Interviewer: What chemical problem does this site on 4a-hydroxytetrahydrobiopterin dehydratase, from Gammaproteobacteria, pose for a binder?

Designer: It combines a strand, whose backbone offers hydrogen bonds, with a helix where hydrophobic side chains lie among charged ones. A binder has to cover the greasy surface while leaving the polar groups with partners or with water. The structures and binding outcomes discussed here all come from computational prediction, and none is measured.

Interviewer: The target sequence is: MLVKKFTFDDYETALAFTNAVAELAEAEGHHPKLILEWGLVYVSWWTHKINGLHKNDFICAAKTDLLYQS

The starting minibinder, 86 residues long, is: QSLKEILFERLRNAEGDDILVEASILMINFKSPGESVFIPDDPSVAERYFKIFRRNFRRELKDNKSISYSVELTKDKHIIILLKRN

The predicted pose of the binder on its target:
Amino acid sequence: MLVKKFTFDDYETALAFTNAVAELAEAEGHHPKLILEWGLVYVSWWTHKINGLHKNDFICAAKTDLLYQS
Amino acid sequence: QSLKEILFERLRNAEGDDILVEASILMINFKSPGESVFIPDDPSVAERYFKIFRRNFRRELKDNKSISYSVELTKDKHIIILLKRN
């Protein structure tokens, strides 16, 4: 499992980011665990394969970082 | 072809421990500041994975003043990777 915390100034901005990650997940066919809190979003990527991580987990995590930087 | 697409393709073509090598390069080039926690399902590979990440981050960020980083292995076999832009 690959987990990263993203920080925001308020809940509305964190919610918008959460929705953007959900759209990425649908487009990639790979779905993370998402936890939304006030000013915080935790994104966890995971695959059921051996050792719990696959190439797609790292790829989706990187694309999530791009969304945060946009 | 952008650098980001090249790095994605390299990761897609990687096998074995090279997956972690290419993943390290990807994390460094795409980085938003913050802490990433890698939790292997099989704790027995954690130390090997940690050493690969630590070596690769050291190599890629050697003498890079604009990025601070750390790679740590916890007692619970979690790998914590922190990146901060200076």

How do they meet?

Designer: The binder's first two helices lie against the target helix, around target Phe58, Ile59 and Leu66. In the binder's first strand, Val37 and Ile39 form backbone hydrogen bonds with target Val3 and Met1. Each trial is compared with the baseline, meaning the best design so far.

Interviewer: What happens with binder Ser36 to Tyr, in that strand?

Designer: Predicted binding is about the same, so serine stays. It only grazes target Leu2, Val3 and Lys4, whereas tyrosine rests against Leu2 and Lys4 and hydrogen-bonds to target Asp65. The added contacts bring no clear advantage in this design.

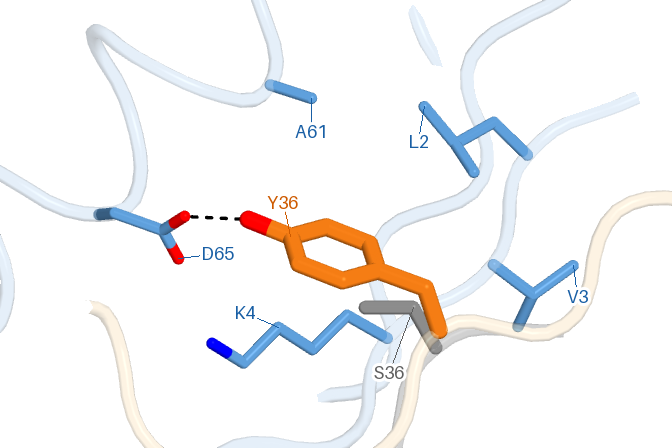
Binder Ser36 to Tyr, with the old side chain gray, the new one orange, and target residues including Leu2, Lys4 and Asp65 blue. Only one of the repeated predictions is pictured each time, with dashes for its possible hydrogen bonds; the text counts only contacts that most of the models share.

Interviewer: And its neighbor, Val37 to Ile?

Designer: The replacement is predicted to be neutral and is not kept. Both residues bond to target Val3 through the backbone, an interaction that an extra side-chain carbon need not disturb.

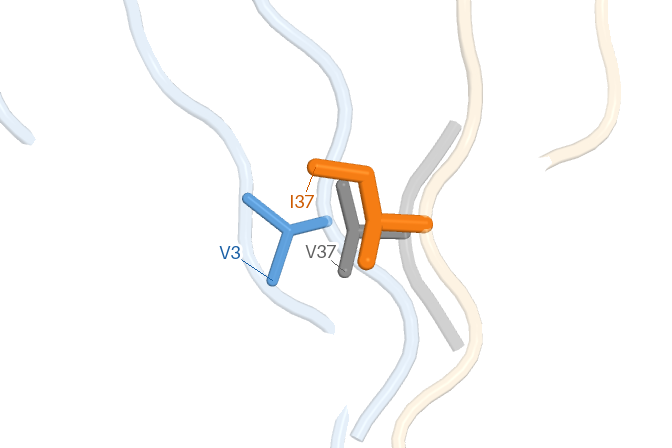
Binder Val37 to Ile, beside target Val3.

Interviewer: What about Phe8 to His, in the binder's first helix?

Designer: Predicted affinity falls sharply, and phenylalanine stays. Its ring lies against target Ile59 and Lys63, while histidine retains only Lys63. Binder Phe30 also loses target Ala62. A more polar ring is probably a poor cover for this hydrophobic stretch.

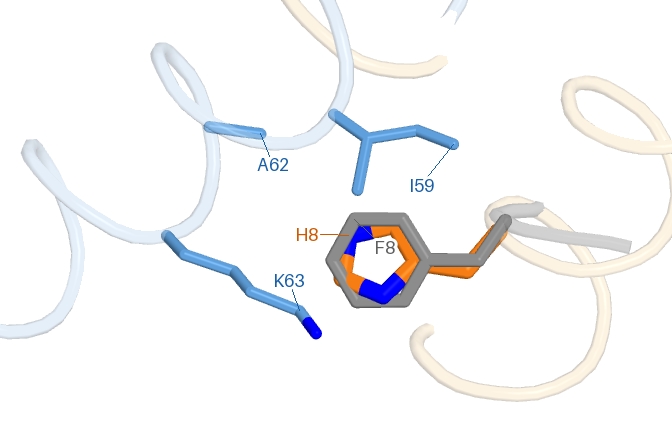
Binder Phe8 to His, with target Ile59, Ala62 and Lys63.

Interviewer: How does Ala14 to Arg fare, in the following binder loop?

Designer: Computed binding holds level, leaving the baseline as it is. The hydrogen bond to target Lys55 comes from the binder backbone, which either residue supplies. Binder Phe38 and Asp41 lose contacts with the target loop, at no evident cost.

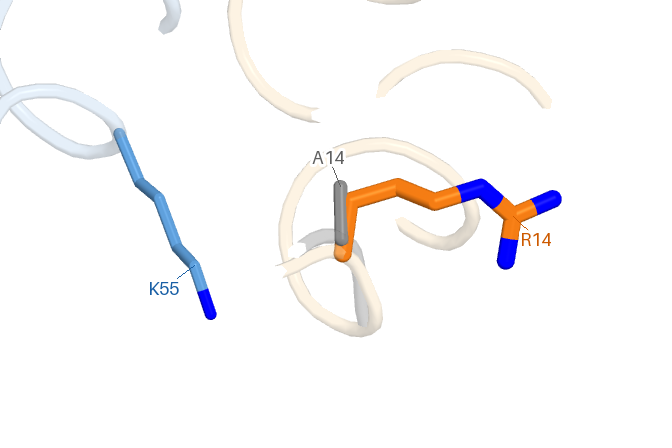
Binder Ala14 to Arg, near target Lys55.

Interviewer: Back in the binder's first helix, what does Leu11 to Met do?

Designer: Predicted affinity hardly moves, so leucine remains. Methionine preserves the contacts with target Lys55 and Ile59 and adds target Phe58, while nearby contacts rearrange. One flexible hydrophobic side chain seems able to stand in for the other.

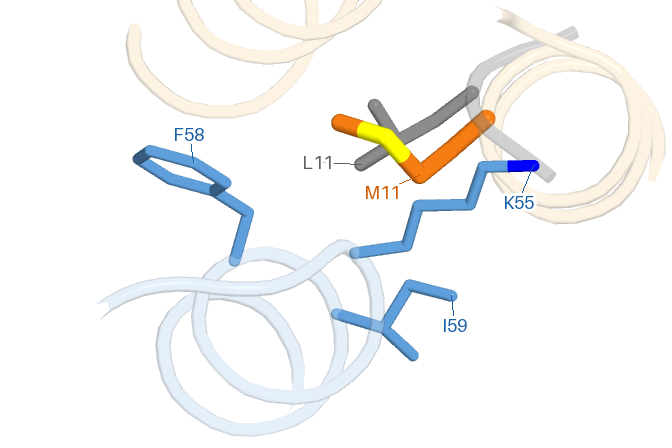
Binder Leu11 to Met, with target Lys55, Phe58 and Ile59.

Interviewer: And Val45 to Phe, in the binder's third helix?

Designer: Predicted binding is stronger, and this becomes the baseline. Neither residue touches the target consistently. Elsewhere, binder Phe8 gains target Leu66, binder Leu11 gains target Phe58, and binder Ile19 gains target Leu53, though binder Asp41 no longer rests against target Gly52. The larger side chain may adjust how the helices sit, but no direct contact explains the gain.

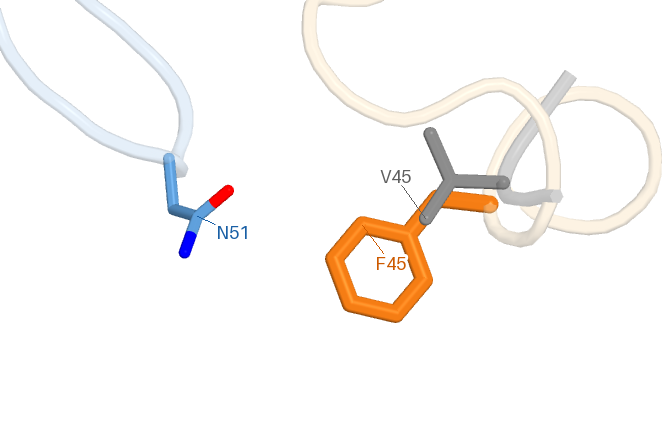
Binder Val45 to Phe, with target Asn51.

Interviewer: With Phe45 in the binder, what comes of Ser36 to Tyr?

Designer: This time it is superior by the score and is carried forward. As before, serine's glancing contacts give way to a ring against target Leu2 and Lys4 and a hydrogen bond to target Asp65. Those contacts don't explain why the outcome differs, but the comparison suggests that a replacement's value can depend on the rest of the binder.

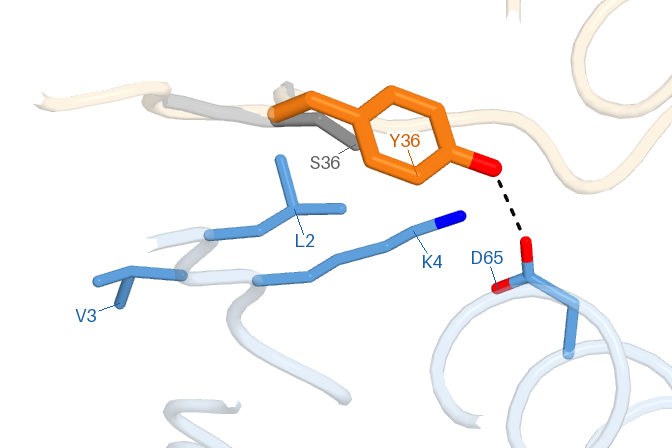
Binder Ser36 to Tyr, with target Leu2, Val3, Lys4 and Asp65.

Interviewer: What about Leu20 to Trp, in the binder's second helix?

Designer: Computed binding goes down a long way, so leucine stays. It touches target Leu53 and Phe58, whereas tryptophan holds only Phe58. The contacts that arrived with binder Phe45 also disappear, suggesting that the bulky indole disturbs the fit of the first two helices.

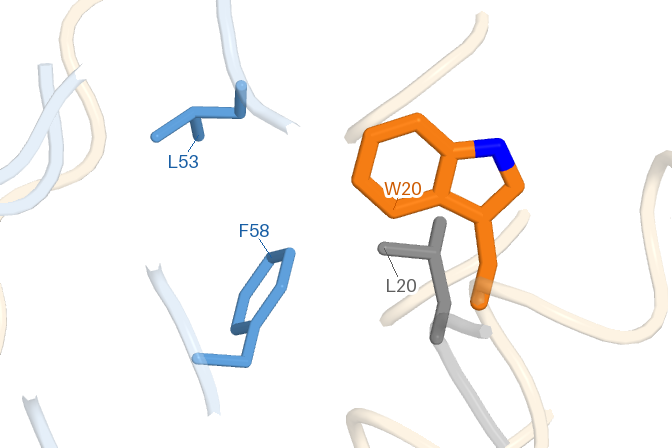
Binder Leu20 to Trp, beside target Leu53 and Phe58.

Interviewer: What does binder Tyr36 to Phe do?

Designer: It is predicted to be strongly deleterious, and tyrosine is retained. The ring still meets target Leu2 and Lys4, but removing the hydroxyl removes the hydrogen bond to target Asp65. Binder Met27 and Phe38 also lose target Leu2. Small, polar serine is workable without that bond, so the likely lesson is that a large ring beside these charges needs a polar tip.

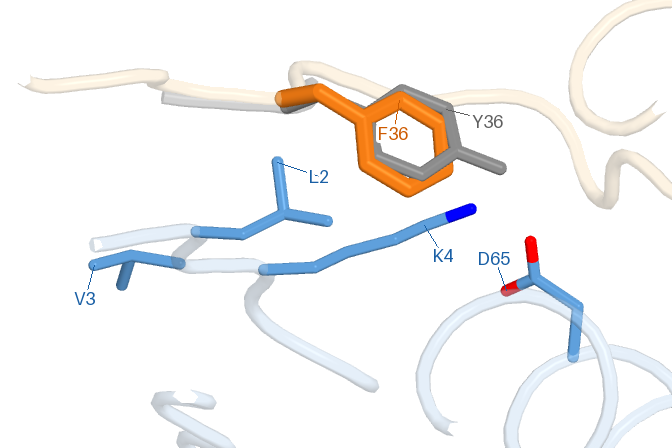
Binder Tyr36 to Phe, with target Leu2, Val3, Lys4 and Asp65.

Interviewer: And binder Phe8 to Leu?

Designer: The two are about equal by the score, and the baseline stands. Phenylalanine now spans target Ile59, Ala62, Lys63 and Leu66, while leucine reaches only Ile59. Since histidine loses Ile59 and fares badly, hydrophobic cover of that target residue may matter more than breadth of contact.

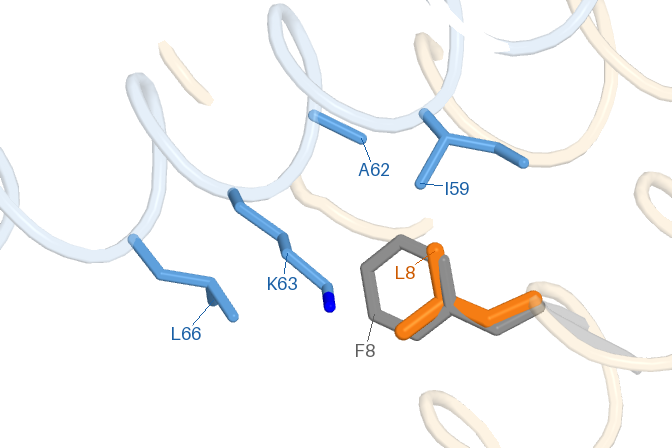
Binder Phe8 to Leu, with target Ile59, Ala62, Lys63 and Leu66.

Interviewer: How does the trial of binder Leu11 to Arg turn out?

Designer: Predicted binding is far weaker, so it is dropped. Leucine nestles against target Phe58 and Ile59, but arginine finds no lasting contact. The binder shifts, its Phe8 losing target Ile59 and Ala62 and its Lys4 losing target Leu66. Given that methionine is tolerated, the probable trouble is a charge placed in a hydrophobic patch.

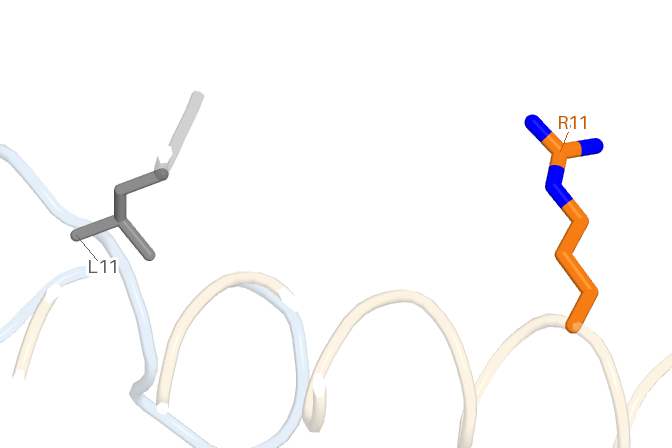
Binder Leu11 to Arg, with the old binder laid onto the new pose.

Interviewer: What happens with Lys31 to Gly, in the loop after the binder's second helix?

Designer: Predicted affinity rises greatly, and glycine joins the baseline. Lysine only brushes target Gln69, and glycine is similarly marginal near target Asp65 and Gln69. Next door, however, binder Ser32 gains a backbone hydrogen bond to target Asp65 and contacts with target Tyr68 and Gln69. Some contacts go, including the backbone bond from binder Pro33 to target Lys4. Glycine allows backbone angles that other residues resist, which may let the loop settle more favorably.

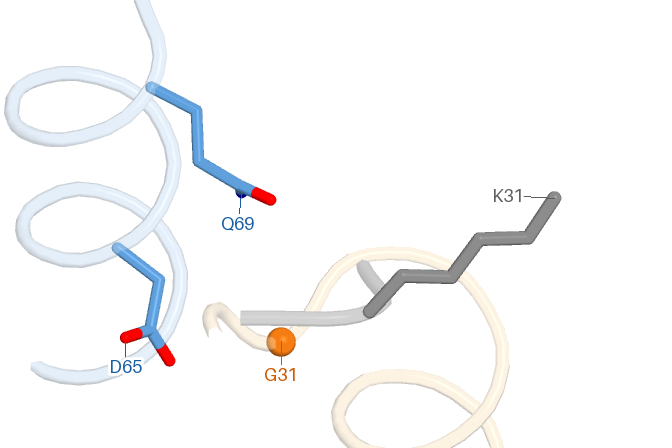
Binder Lys31 to Gly, near target Asp65 and Gln69.

Interviewer: And the binder residue just before it, Phe30 to Tyr?

Designer: Computed binding is essentially unchanged, so phenylalanine stays. Either ring leans on target Leu66, with the backbone bonded to target Gln69. The added hydroxyl finds no target partner.

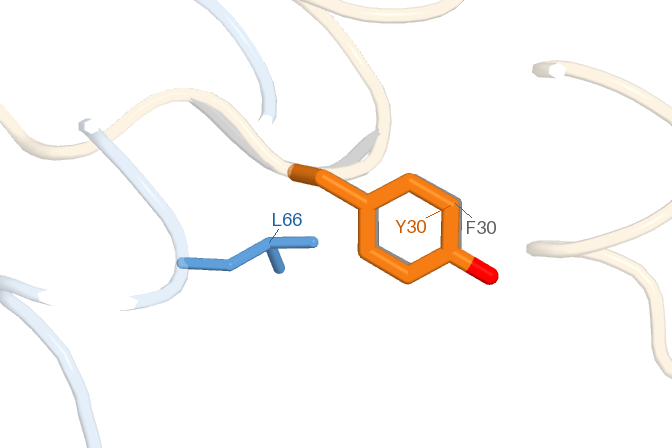
Binder Phe30 to Tyr, beside target Leu66.

Interviewer: What about Asn13 to His, at the end of the binder's first helix?

Designer: It is predicted to be neutral and is not adopted. Both residues merely skim target Lys55, so the ring adds little to the interface.

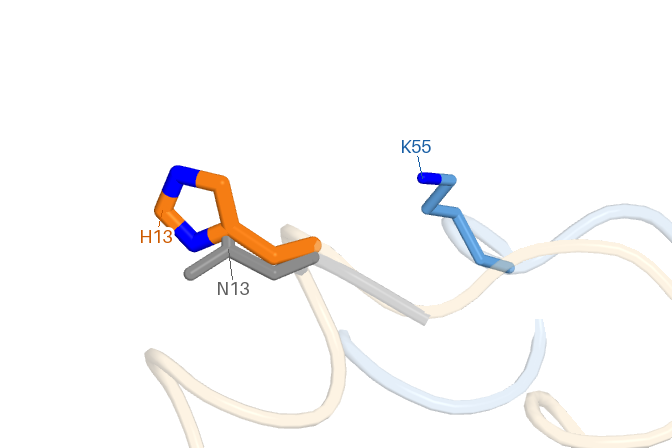
Binder Asn13 to His, near target Lys55.

Interviewer: And binder Asn13 to Gln?

Designer: Predicted affinity is again level, and asparagine remains. The longer amide has the same faint contact with target Lys55, consistent with a tolerant position on the rim.

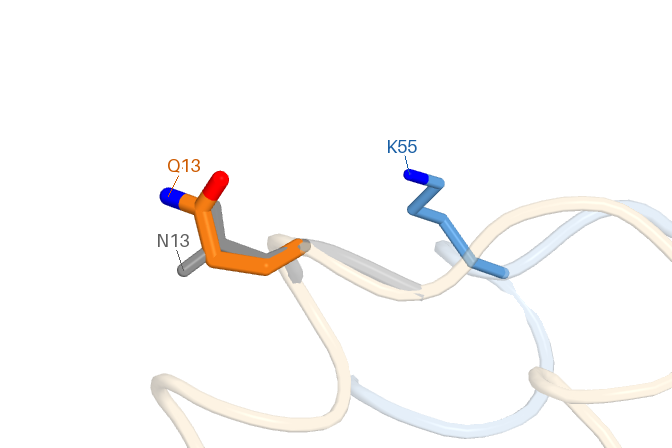
Binder Asn13 to Gln, near target Lys55.

Interviewer: What does Phe53 to Val do, in the binder's third helix?

Designer: Predicted binding is comparable, and the baseline is unchanged. Valine gives up a light touch on target Phe58, and binder Met27 and Phe38 shed some target contacts too. These appear dispensable in this setting.

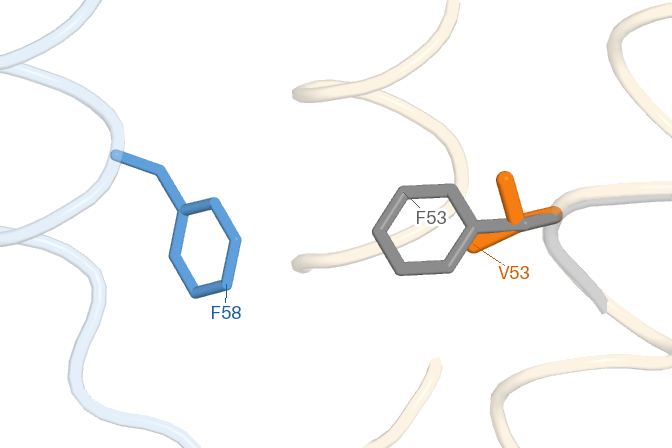
Binder Phe53 to Val, with target Phe58.

Interviewer: How about Ala23 to Val, in the binder's second helix?

Designer: That is inferior by the score, so alanine stays. Both touch target Phe58, but with valine, binder Met27 loses that ring, binder Ser32 loses its backbone bond to target Asp65, and binder Tyr36 loses target Leu2. Binder Pro33 does regain its bond to target Lys4. The branched side chain may act as a wedge where the surfaces lie close.

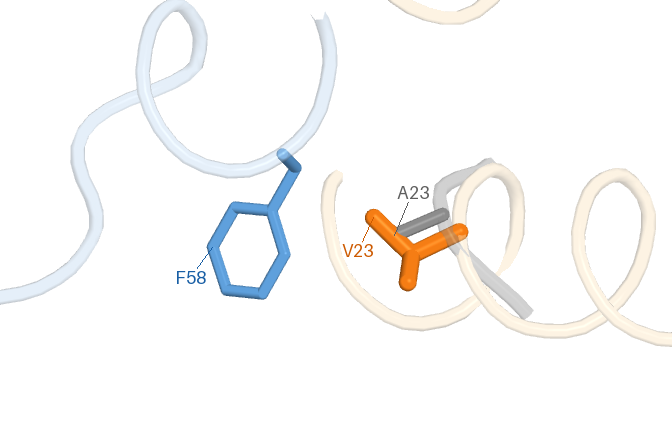
Binder Ala23 to Val, beside target Phe58.

Interviewer: And Asp17 to Pro, near the start of that binder helix?

Designer: Computed binding stays about where it is, and proline is not kept. Either residue makes only passing contact with target Leu53, though with proline, binder Phe53 settles against target Phe58. A helix's first turn often accommodates proline, which may explain the tolerance.

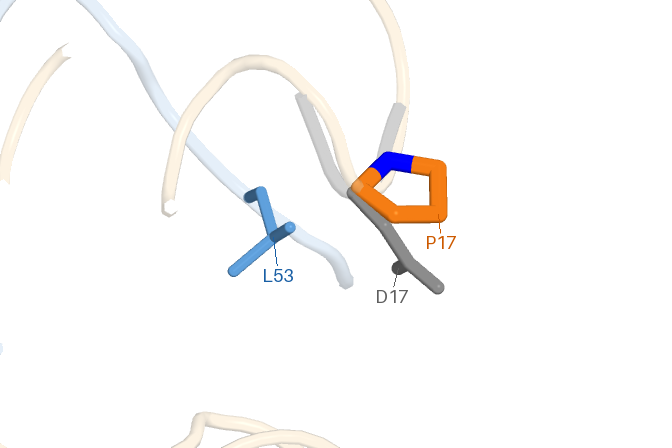
Binder Asp17 to Pro, near target Leu53.

Interviewer: What comes of Ser32 to Tyr, in the binder loop?

Designer: Predicted affinity falls, and serine stays. Tyrosine still lies against target Asp65, Tyr68 and Gln69 and keeps the backbone bond to target Lys4. It loses serine's side-chain hydrogen bonds to target Lys4 and Asp65, along with the backbone bond to Asp65. Its hydroxyl probably sits too far from the backbone to serve the same partners.

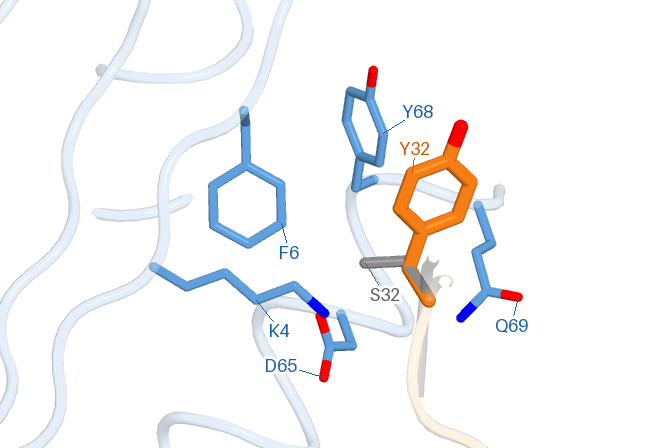
Binder Ser32 to Tyr, with target Lys4, Phe6, Asp65, Tyr68 and Gln69.

Interviewer: Which design is best overall?

Designer: The binder carrying Val45 to Phe, Ser36 to Tyr and Lys31 to Gly. Its predicted binding is far stronger than the starting design's, and its interface is modelled with confidence.

Its sequence is: QSLKEILFERLRNAEGDDILVEASILMINFGSPGEYVFIPDDPSFAERYFKIFRRNFRRELKDNKSISYSVELTKDKHIIILLKRN

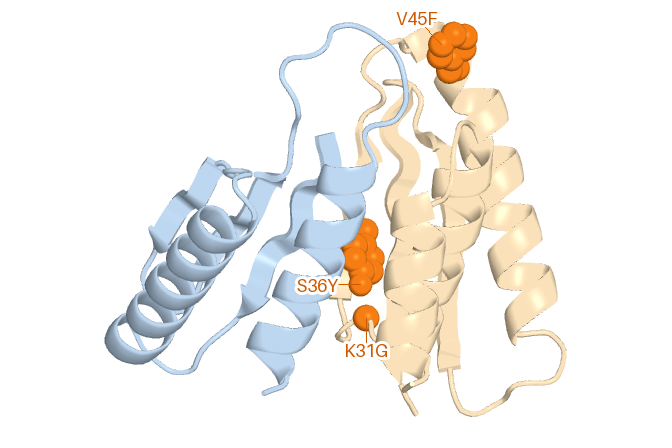
The final complex, with the target pale blue, the binder pale orange, and side chains that differ from the start as orange spheres.

Interviewer: So what does this target want from a binder?

Designer: The predictions favor hydrophobic side chains of suitable size over target Leu53, Phe58 and Ile59. In the binder, that means phenylalanine or leucine at position 8, leucine or methionine at 11, leucine at 20 and a small alanine at 23. Along the target strand, binder positions 37 and 39 supply backbone pairing.

Around target Lys4 and Asp65, they favor well-placed hydroxyls, from binder Ser32 and Tyr36, with glycine at binder position 31. Binder Phe45 appears to help indirectly, and Tyr36 shows its advantage over serine only once Phe45 is present.

They disfavor histidine at binder position 8 and arginine at 11, added bulk at 20, 23 or 32, and a ring without its hydroxyl at 36. The replacements tried at binder positions 13, 14 and 17 make little predicted difference, so the priorities are a close hydrophobic fit against the target helix and hydrogen-bond partners for the charges beside it.